Interviewer: The target is a bacterial peptidase S12 Pab87-related C-terminal domain-containing protein.

Target sequence: MRIDSKIYDAYVGQYELAPDFIITVSKEDNRLVAQAPGHPKIELLPESEIEFFVKEYDAQIMFVWSRNGEVTHSTIRLNGREAQAKKIK

Starting nanobody, numbered sequentially: QVQLVESGGGLVQVGGSLRLSCVVSGSDFDYFLEGWYRQAPGKRREMVADIFLGVTKNYAGSVKGRFTISRDNAKKTSYLQMNNVKPEDTGVYYCRLLLGDDYWGQGTQVTVSS

The predicted pose of the binder on its target:
Amino acid sequence: MRIDSKIYDAYVGQYELAPDFIITVSKEDNRLVAQAPGHPKIELLPESEIEFFVKEYDAQIMFVWSRNGEVTHSTIRLNGREAQAKKIK
Amino acid sequence: QVQLVESGGGLVQVGGSLRLSCVVSGSDFDYFLEGWYRQAPGKRREMVADIFLGVTKNYAGSVKGRFTISRDNAKKTSYLQMNNVKPEDTGVYYCRLLLGDDYWGQGTQVTVSS
Repeated sequence: MRIDSKIYDAYVGQYELAPDFIITVSKEDNRLVAQAPGHPKIELLPESEIEFFVKEYDAQIMFVWSRNGEVTHSTIRLNGREAQAKKIK
Repeated sequence: QVQLVESGGGLVQVGGSLRLSCVVSGSDFDYFLEGWYRQAPGKRREMVADIFLGVTKNYAGSVKGRFTISRDNAKKTSYLQMNNVKPEDTGVYYCRLLLGDDYWGQGTQVTVSS
């Protein structure tokens, strides 16, 4: 599935899973990339305009938009478990 | 109710080895982050080793090549193998699991003696 990568600009930022564990989402060559502290970068592949998956893992991330047109957090899912990661930057 | 029970701490000679264990109960063994942290007297708690999404591993530079994090899914246990220990490895070691909520063990003391 191909998505217009301009929407990715809204997803770029830092997402807090814990105060000392913050996931960085960035845009590289029209691809969306996530990175945990000290871990390799992971490409996020689109399932929709808001939901992305990781090819080698059973993991997904969904970006959540506010009524004001801003991304406020993401929901990260692993094997049926969910966590919220607040967008802090 | 997730519980973390740490064991294996104690006194170890410089250059020796020690294996820490963290047995997990009350949850499935799928975590966003699993890790070991330590705190020496007068210092902040620091990451020693972690596993992200059950797949990728990261180590603090000071322990790389000497410590190994691993897991046994059947026993729901995280391990920290400490080899070639140094005096600066002395501290309280905590296991950590992040699965929505952030869970920490009570800590186990490791003391490296010369």

Structures and binding changes here are computed predictions, not observations.

The first design is R96K. The binder's Arg96, in CDR3, forms a salt bridge with the target's Asp20. Would this be a predicted step backward?

Designer: Yes, predicted binding worsens sharply, and no reliable bound structure emerges. Lysine keeps the charge, so arginine's reach and forked hydrogen-bonding tip probably matter.

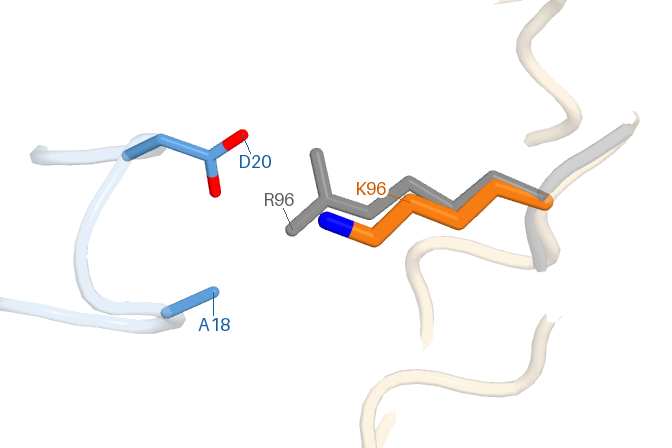
R96K, laid onto the earlier pose near Ala18 and Asp20, with the old side chain gray, the new one orange and target residues blue. Each close-up shows one of several predicted models, with close polar atoms joined by dashes; some don't hold up in repeat predictions, and the text doesn't count them.

Interviewer: Asn58, in CDR2, rests against the target's Gly38 and His39. Does N58Y give better predicted affinity than the running best?

Designer: No, poorer. Tyrosine touches the same pair, so the contacts don't explain the loss.

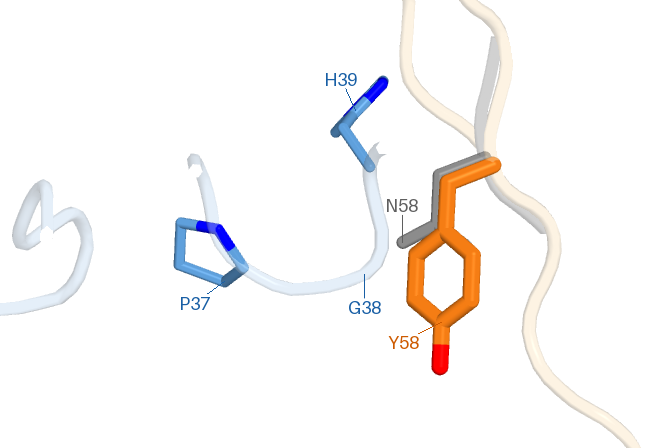
N58Y beside the target's Pro37, Gly38 and His39.

Interviewer: Val55, also in CDR2, leans on the target's Tyr57. What's the binding verdict on V55R?

Designer: Favorable: stronger predicted binding, making this the running best. Arginine keeps the Tyr57 contact and adds a hydrogen bond to the backbone of the target's Glu56. Its long chain probably suits the ring while its tip reaches a partner valine cannot.

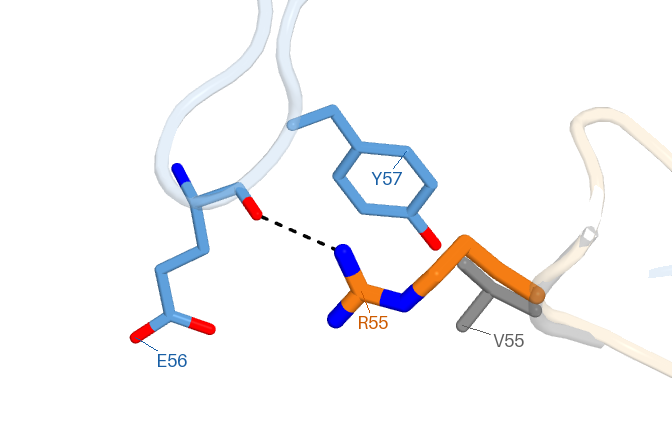
V55R with the target's Glu56 and Tyr57.

Interviewer: Phe32, in CDR1, covers the target's Ile76, Arg77, Leu78, Arg81, Glu82 and Ala83. Would F32N set the binder back?

Designer: Yes, modelled binding is far weaker. Asparagine only grazes the target's Leu17, Ile76, Leu78 and Ala83, though the binder's Leu98 gains contact with the target's Phe21. A polar amide likely suits this greasy patch poorly.

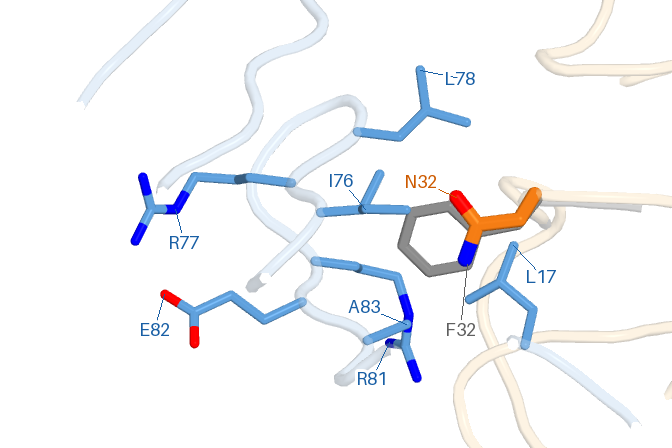
F32N amid target residues including Leu17, Ile76, Leu78 and Ala83.

Interviewer: Its neighbor Leu33 sits against the target's Phe21. Does L33N improve predicted affinity over the running best?

Designer: No, it is much poorer, and the binder cannot be placed with confidence. The aromatic ring probably needs a nonpolar partner.

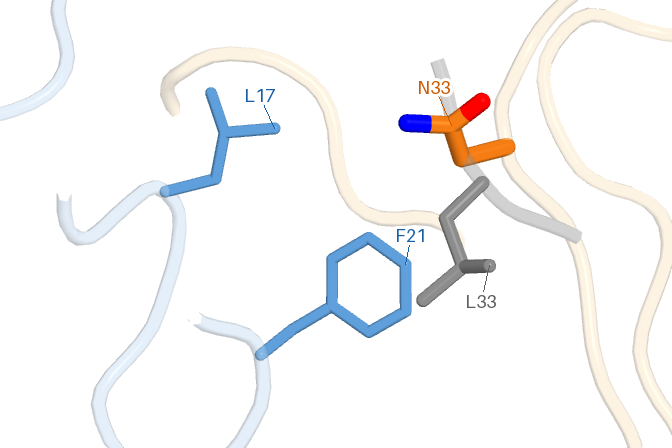
L33N, laid onto the earlier pose near the target's Leu17 and Phe21.

Interviewer: Asp50, in CDR2, hydrogen-bonds to the target's His39. What's the verdict on D50E?

Designer: Unfavorable: much weaker predicted binding. Glutamate keeps that bond, so contacts alone don't account for it. The extra carbon may strain the fit.

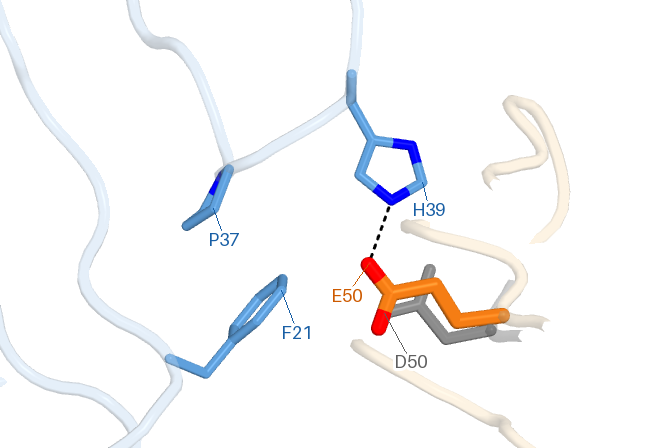
D50E near the target's Phe21, Pro37 and His39.

Interviewer: Next come S27T and L53S together. Ser27, in CDR1, brushes the target's Arg81 in the running best, while Leu53, in CDR2, lies against the target's Tyr57 and Leu78. Is the pair a step backward?

Designer: Yes, computed binding worsens. Thr27 hydrogen-bonds to Arg81, and Ser53 keeps both neighbors while bonding to the target's Asn79. The binder's Phe52 gains Leu78, but Phe32, Phe52 and Leu98 lose the target's Arg77, Ile23 and Leu17, respectively. Lost packing may outweigh the new bonds, though neither edit can be blamed alone.

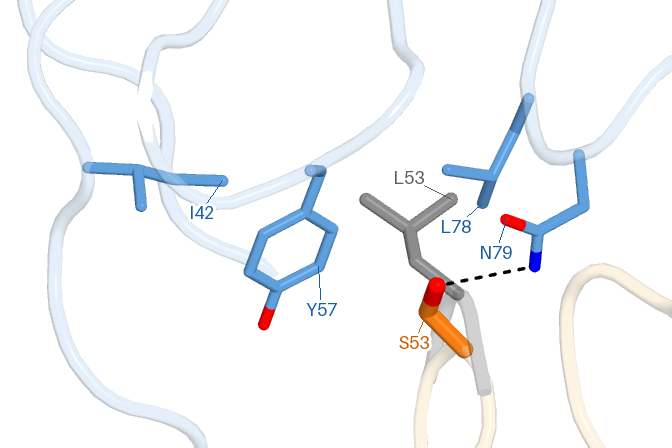
L53S among the target's Ile42, Tyr57, Leu78 and Asn79.

Interviewer: Back to Phe32, spread over the target's surface from Ile76 to Ala83. Does F32V give better affinity than the running best?

Designer: No, about equal predicted affinity, so phenylalanine stays. Valine trades those contacts for the target's Leu17, while the binder's Leu98 and Leu99 pick up the target's Phe21 and Ala83. Set beside asparagine, this suggests nonpolar character matters more than size.

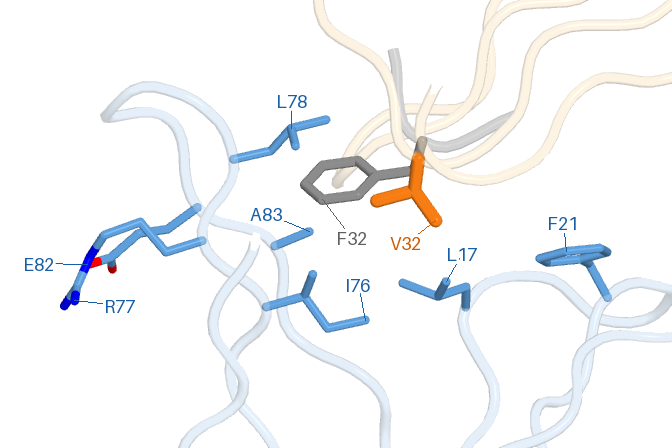
F32V near target residues including Leu17, Phe21, Ile76 and Leu78.

Interviewer: What's the verdict on L53R, replacing the leucine that touches the target's Tyr57 and Leu78?

Designer: Unfavorable: far weaker predicted binding, with no dependable bound arrangement. A long, charged side chain may be hard to accommodate against those largely nonpolar neighbors.

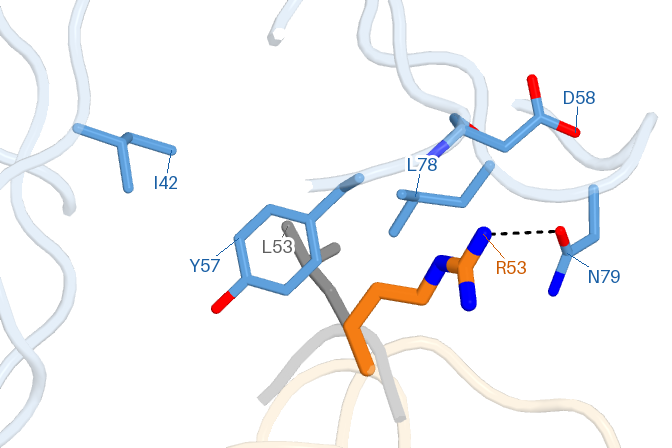
L53R near target residues including Ile42, Tyr57 and Leu78.

Interviewer: Gly100, in CDR3, lightly touches the target's Glu82 and Ala83. Would G100D be a step backward?

Designer: Yes, binding is expected to worsen. Aspartate only skims Glu82. The binder's Arg96 swaps its salt bridge with the target's Asp20 for a hydrogen bond to the target's Pro19 backbone. The binder's Asp102 is no longer near Asp20, but losing the bridge probably outweighs that relief from like charges.

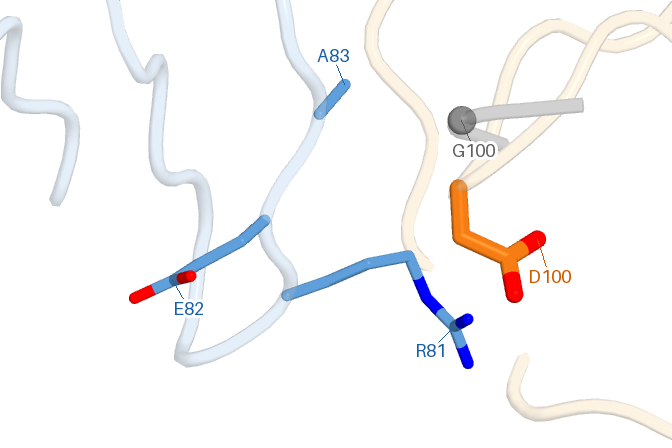
G100D beside the target's Arg81, Glu82 and Ala83.

Interviewer: Now D30H with K57N. In the running best, CDR1's Asp30 grazes the target's Asn79 and Arg81, and CDR2's Lys57 grazes the target's His39. Do they improve affinity?

Designer: No, predicted affinity is much poorer, and the binder's placement becomes uncertain. Such light contacts don't explain the drop, and the edits' effects can't be separated.

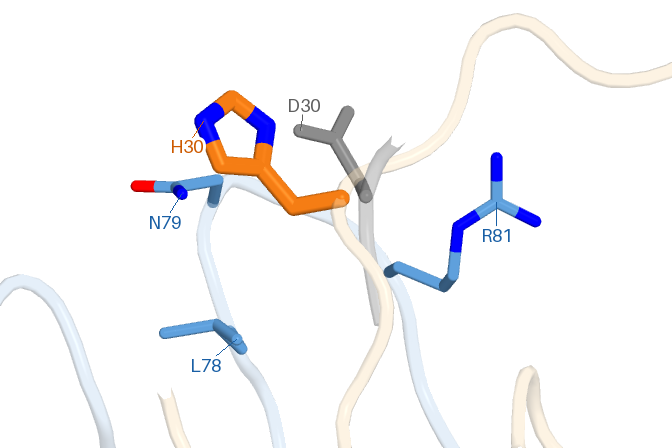
D30H, laid onto the earlier pose near the target's Leu78, Asn79 and Arg81.

Interviewer: Phe52, in CDR2, nestles among the target's Phe21, Ile23, Ala36 and His39. What's the verdict on F52T?

Designer: Unfavorable: far weaker modelled binding. Threonine keeps Phe21 and His39, even hydrogen-bonding to the latter, but loses Ile23 and Ala36. The binder's Phe32 also gives up the target's Arg77, Glu82 and Ala83 while gaining Leu17. A hydrogen bond apparently cannot replace a ring filling this site.

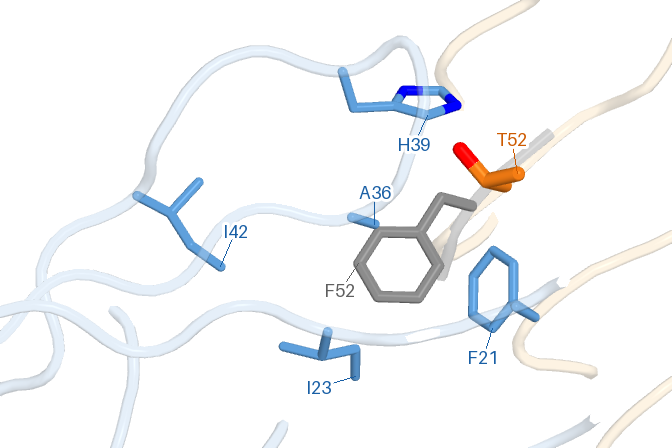
F52T among target residues including Phe21, Ile23, Ala36 and His39.

Interviewer: Next, Y31I with T56S. CDR1's Tyr31 hardly reaches the target's Leu78. CDR2's Thr56 hydrogen-bonds to the target's His39, including through its own backbone, and touches the target's Pro40. Would this pair be a step backward?

Designer: No, a predicted step forward, and both edits join the running best. Ile31 still only grazes Leu78. Ser56 keeps the hydrogen bonds and lies against His39 instead of Pro40. Losing a methyl may let it settle closer, but either edit could be responsible.

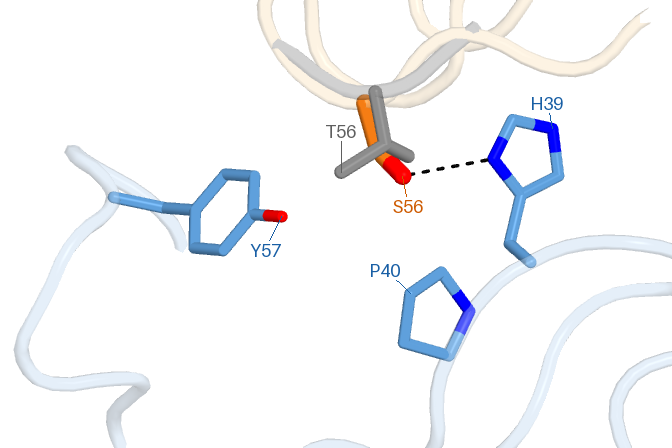
T56S with the target's His39, Pro40 and Tyr57.

Interviewer: Phe32 still spans the target's patch from Ile76 to Ala83. Does F32I give better predicted affinity than this running best?

Designer: No, about equal, so it isn't kept. Isoleucine holds the target's Ile76, Leu78 and Arg81. The binder's Leu53 gains the target's Ala59, while Asp30 loses a backbone hydrogen bond to Arg81. Again, a smaller nonpolar side chain seems sufficient.

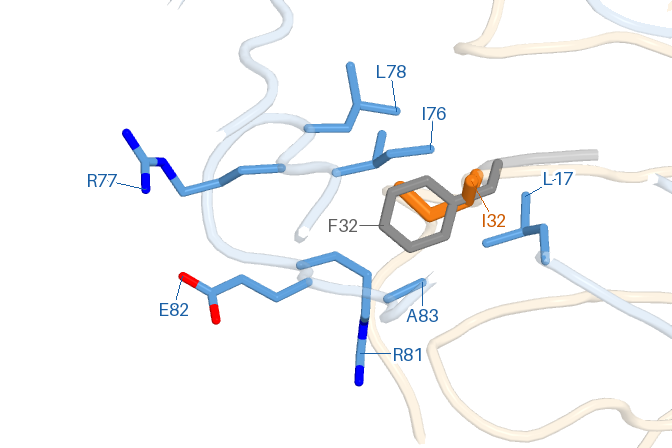
F32I amid target residues including Ile76, Leu78 and Arg81.

Interviewer: The binder's Ile31 makes only glancing contact with the target's Leu78. What's the verdict on I31V?

Designer: Favorable: stronger predicted binding, and it becomes the running best. Valine touches Leu78 just as lightly, so the contacts leave the gain unexplained.

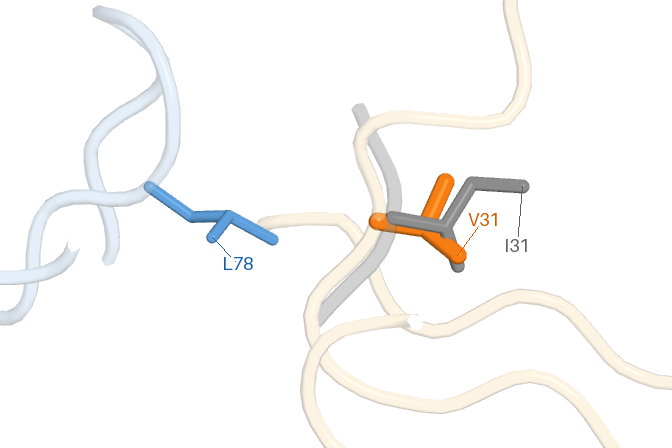
I31V beside the target's Leu78.

Interviewer: With Val31 in place, Phe32 covers the same target patch. Would F32I now be a step backward?

Designer: No, the prediction is more like standing still, and phenylalanine remains. Isoleucine retains only the target's Ile76, and Asp30 again loses its backbone bond to the target's Arg81. The binder's Leu53 and Leu98 gain the target's Ala59 and Phe21, which may compensate.

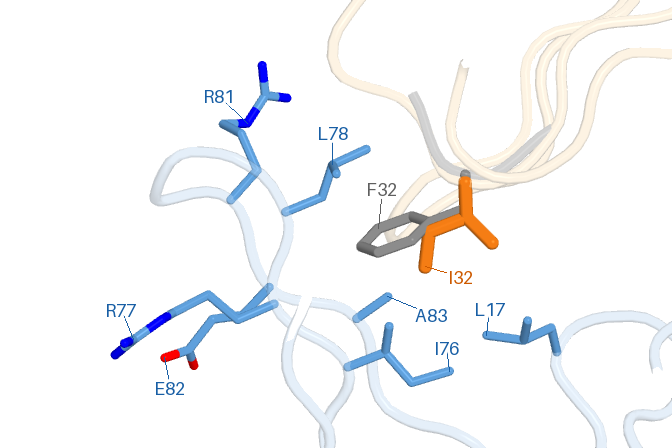
F32I near target residues including Leu17, Ile76 and Leu78.

Interviewer: Which design is best overall?

Designer: The one carrying Y31V, V55R and T56S. It is predicted to bind far better than the start, with a confidently modelled interface.

Its sequence: QVQLVESGGGLVQVGGSLRLSCVVSGSDFDVFLEGWYRQAPGKRREMVADIFLGRSKNYAGSVKGRFTISRDNAKKTSYLQMNNVKPEDTGVYYCRLLLGDDYWGQGTQVTVSS

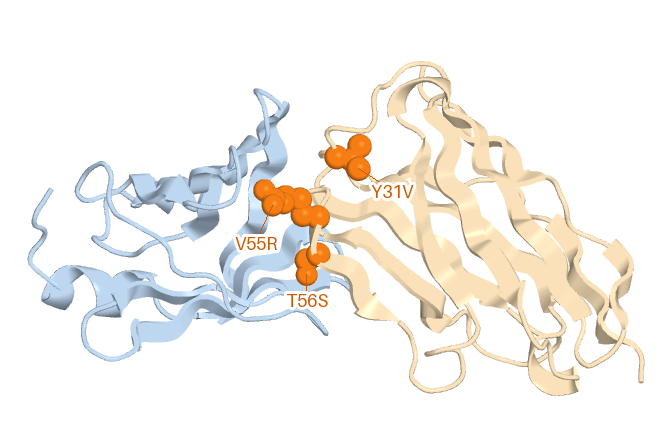
The final complex, with the target pale blue, the binder pale orange and side chains differing from the start as orange spheres.

Interviewer: What does this target want from a binder?

Designer: The predictions favor a nonpolar core: the binder's Leu33 and Phe52 around the target's Phe21, Leu53 against its Tyr57, and phenylalanine, isoleucine or valine at binder position 32.

Around that core, they favor the binder's Arg96 pairing with the target's Asp20, and Arg55 reaching the target's Glu56 backbone. The target's His39 is best met by the binder's compact Asp50, Asn58 and Ser56, though serine is only assessed alongside another edit. At binder position 31, valine beats isoleucine.

They disfavor polar or charged replacements in the core, larger side chains at binder positions 50 and 58, lysine at 96 and aspartate at 100. Keeping a charge or adding a hydrogen bond does not by itself preserve predicted binding.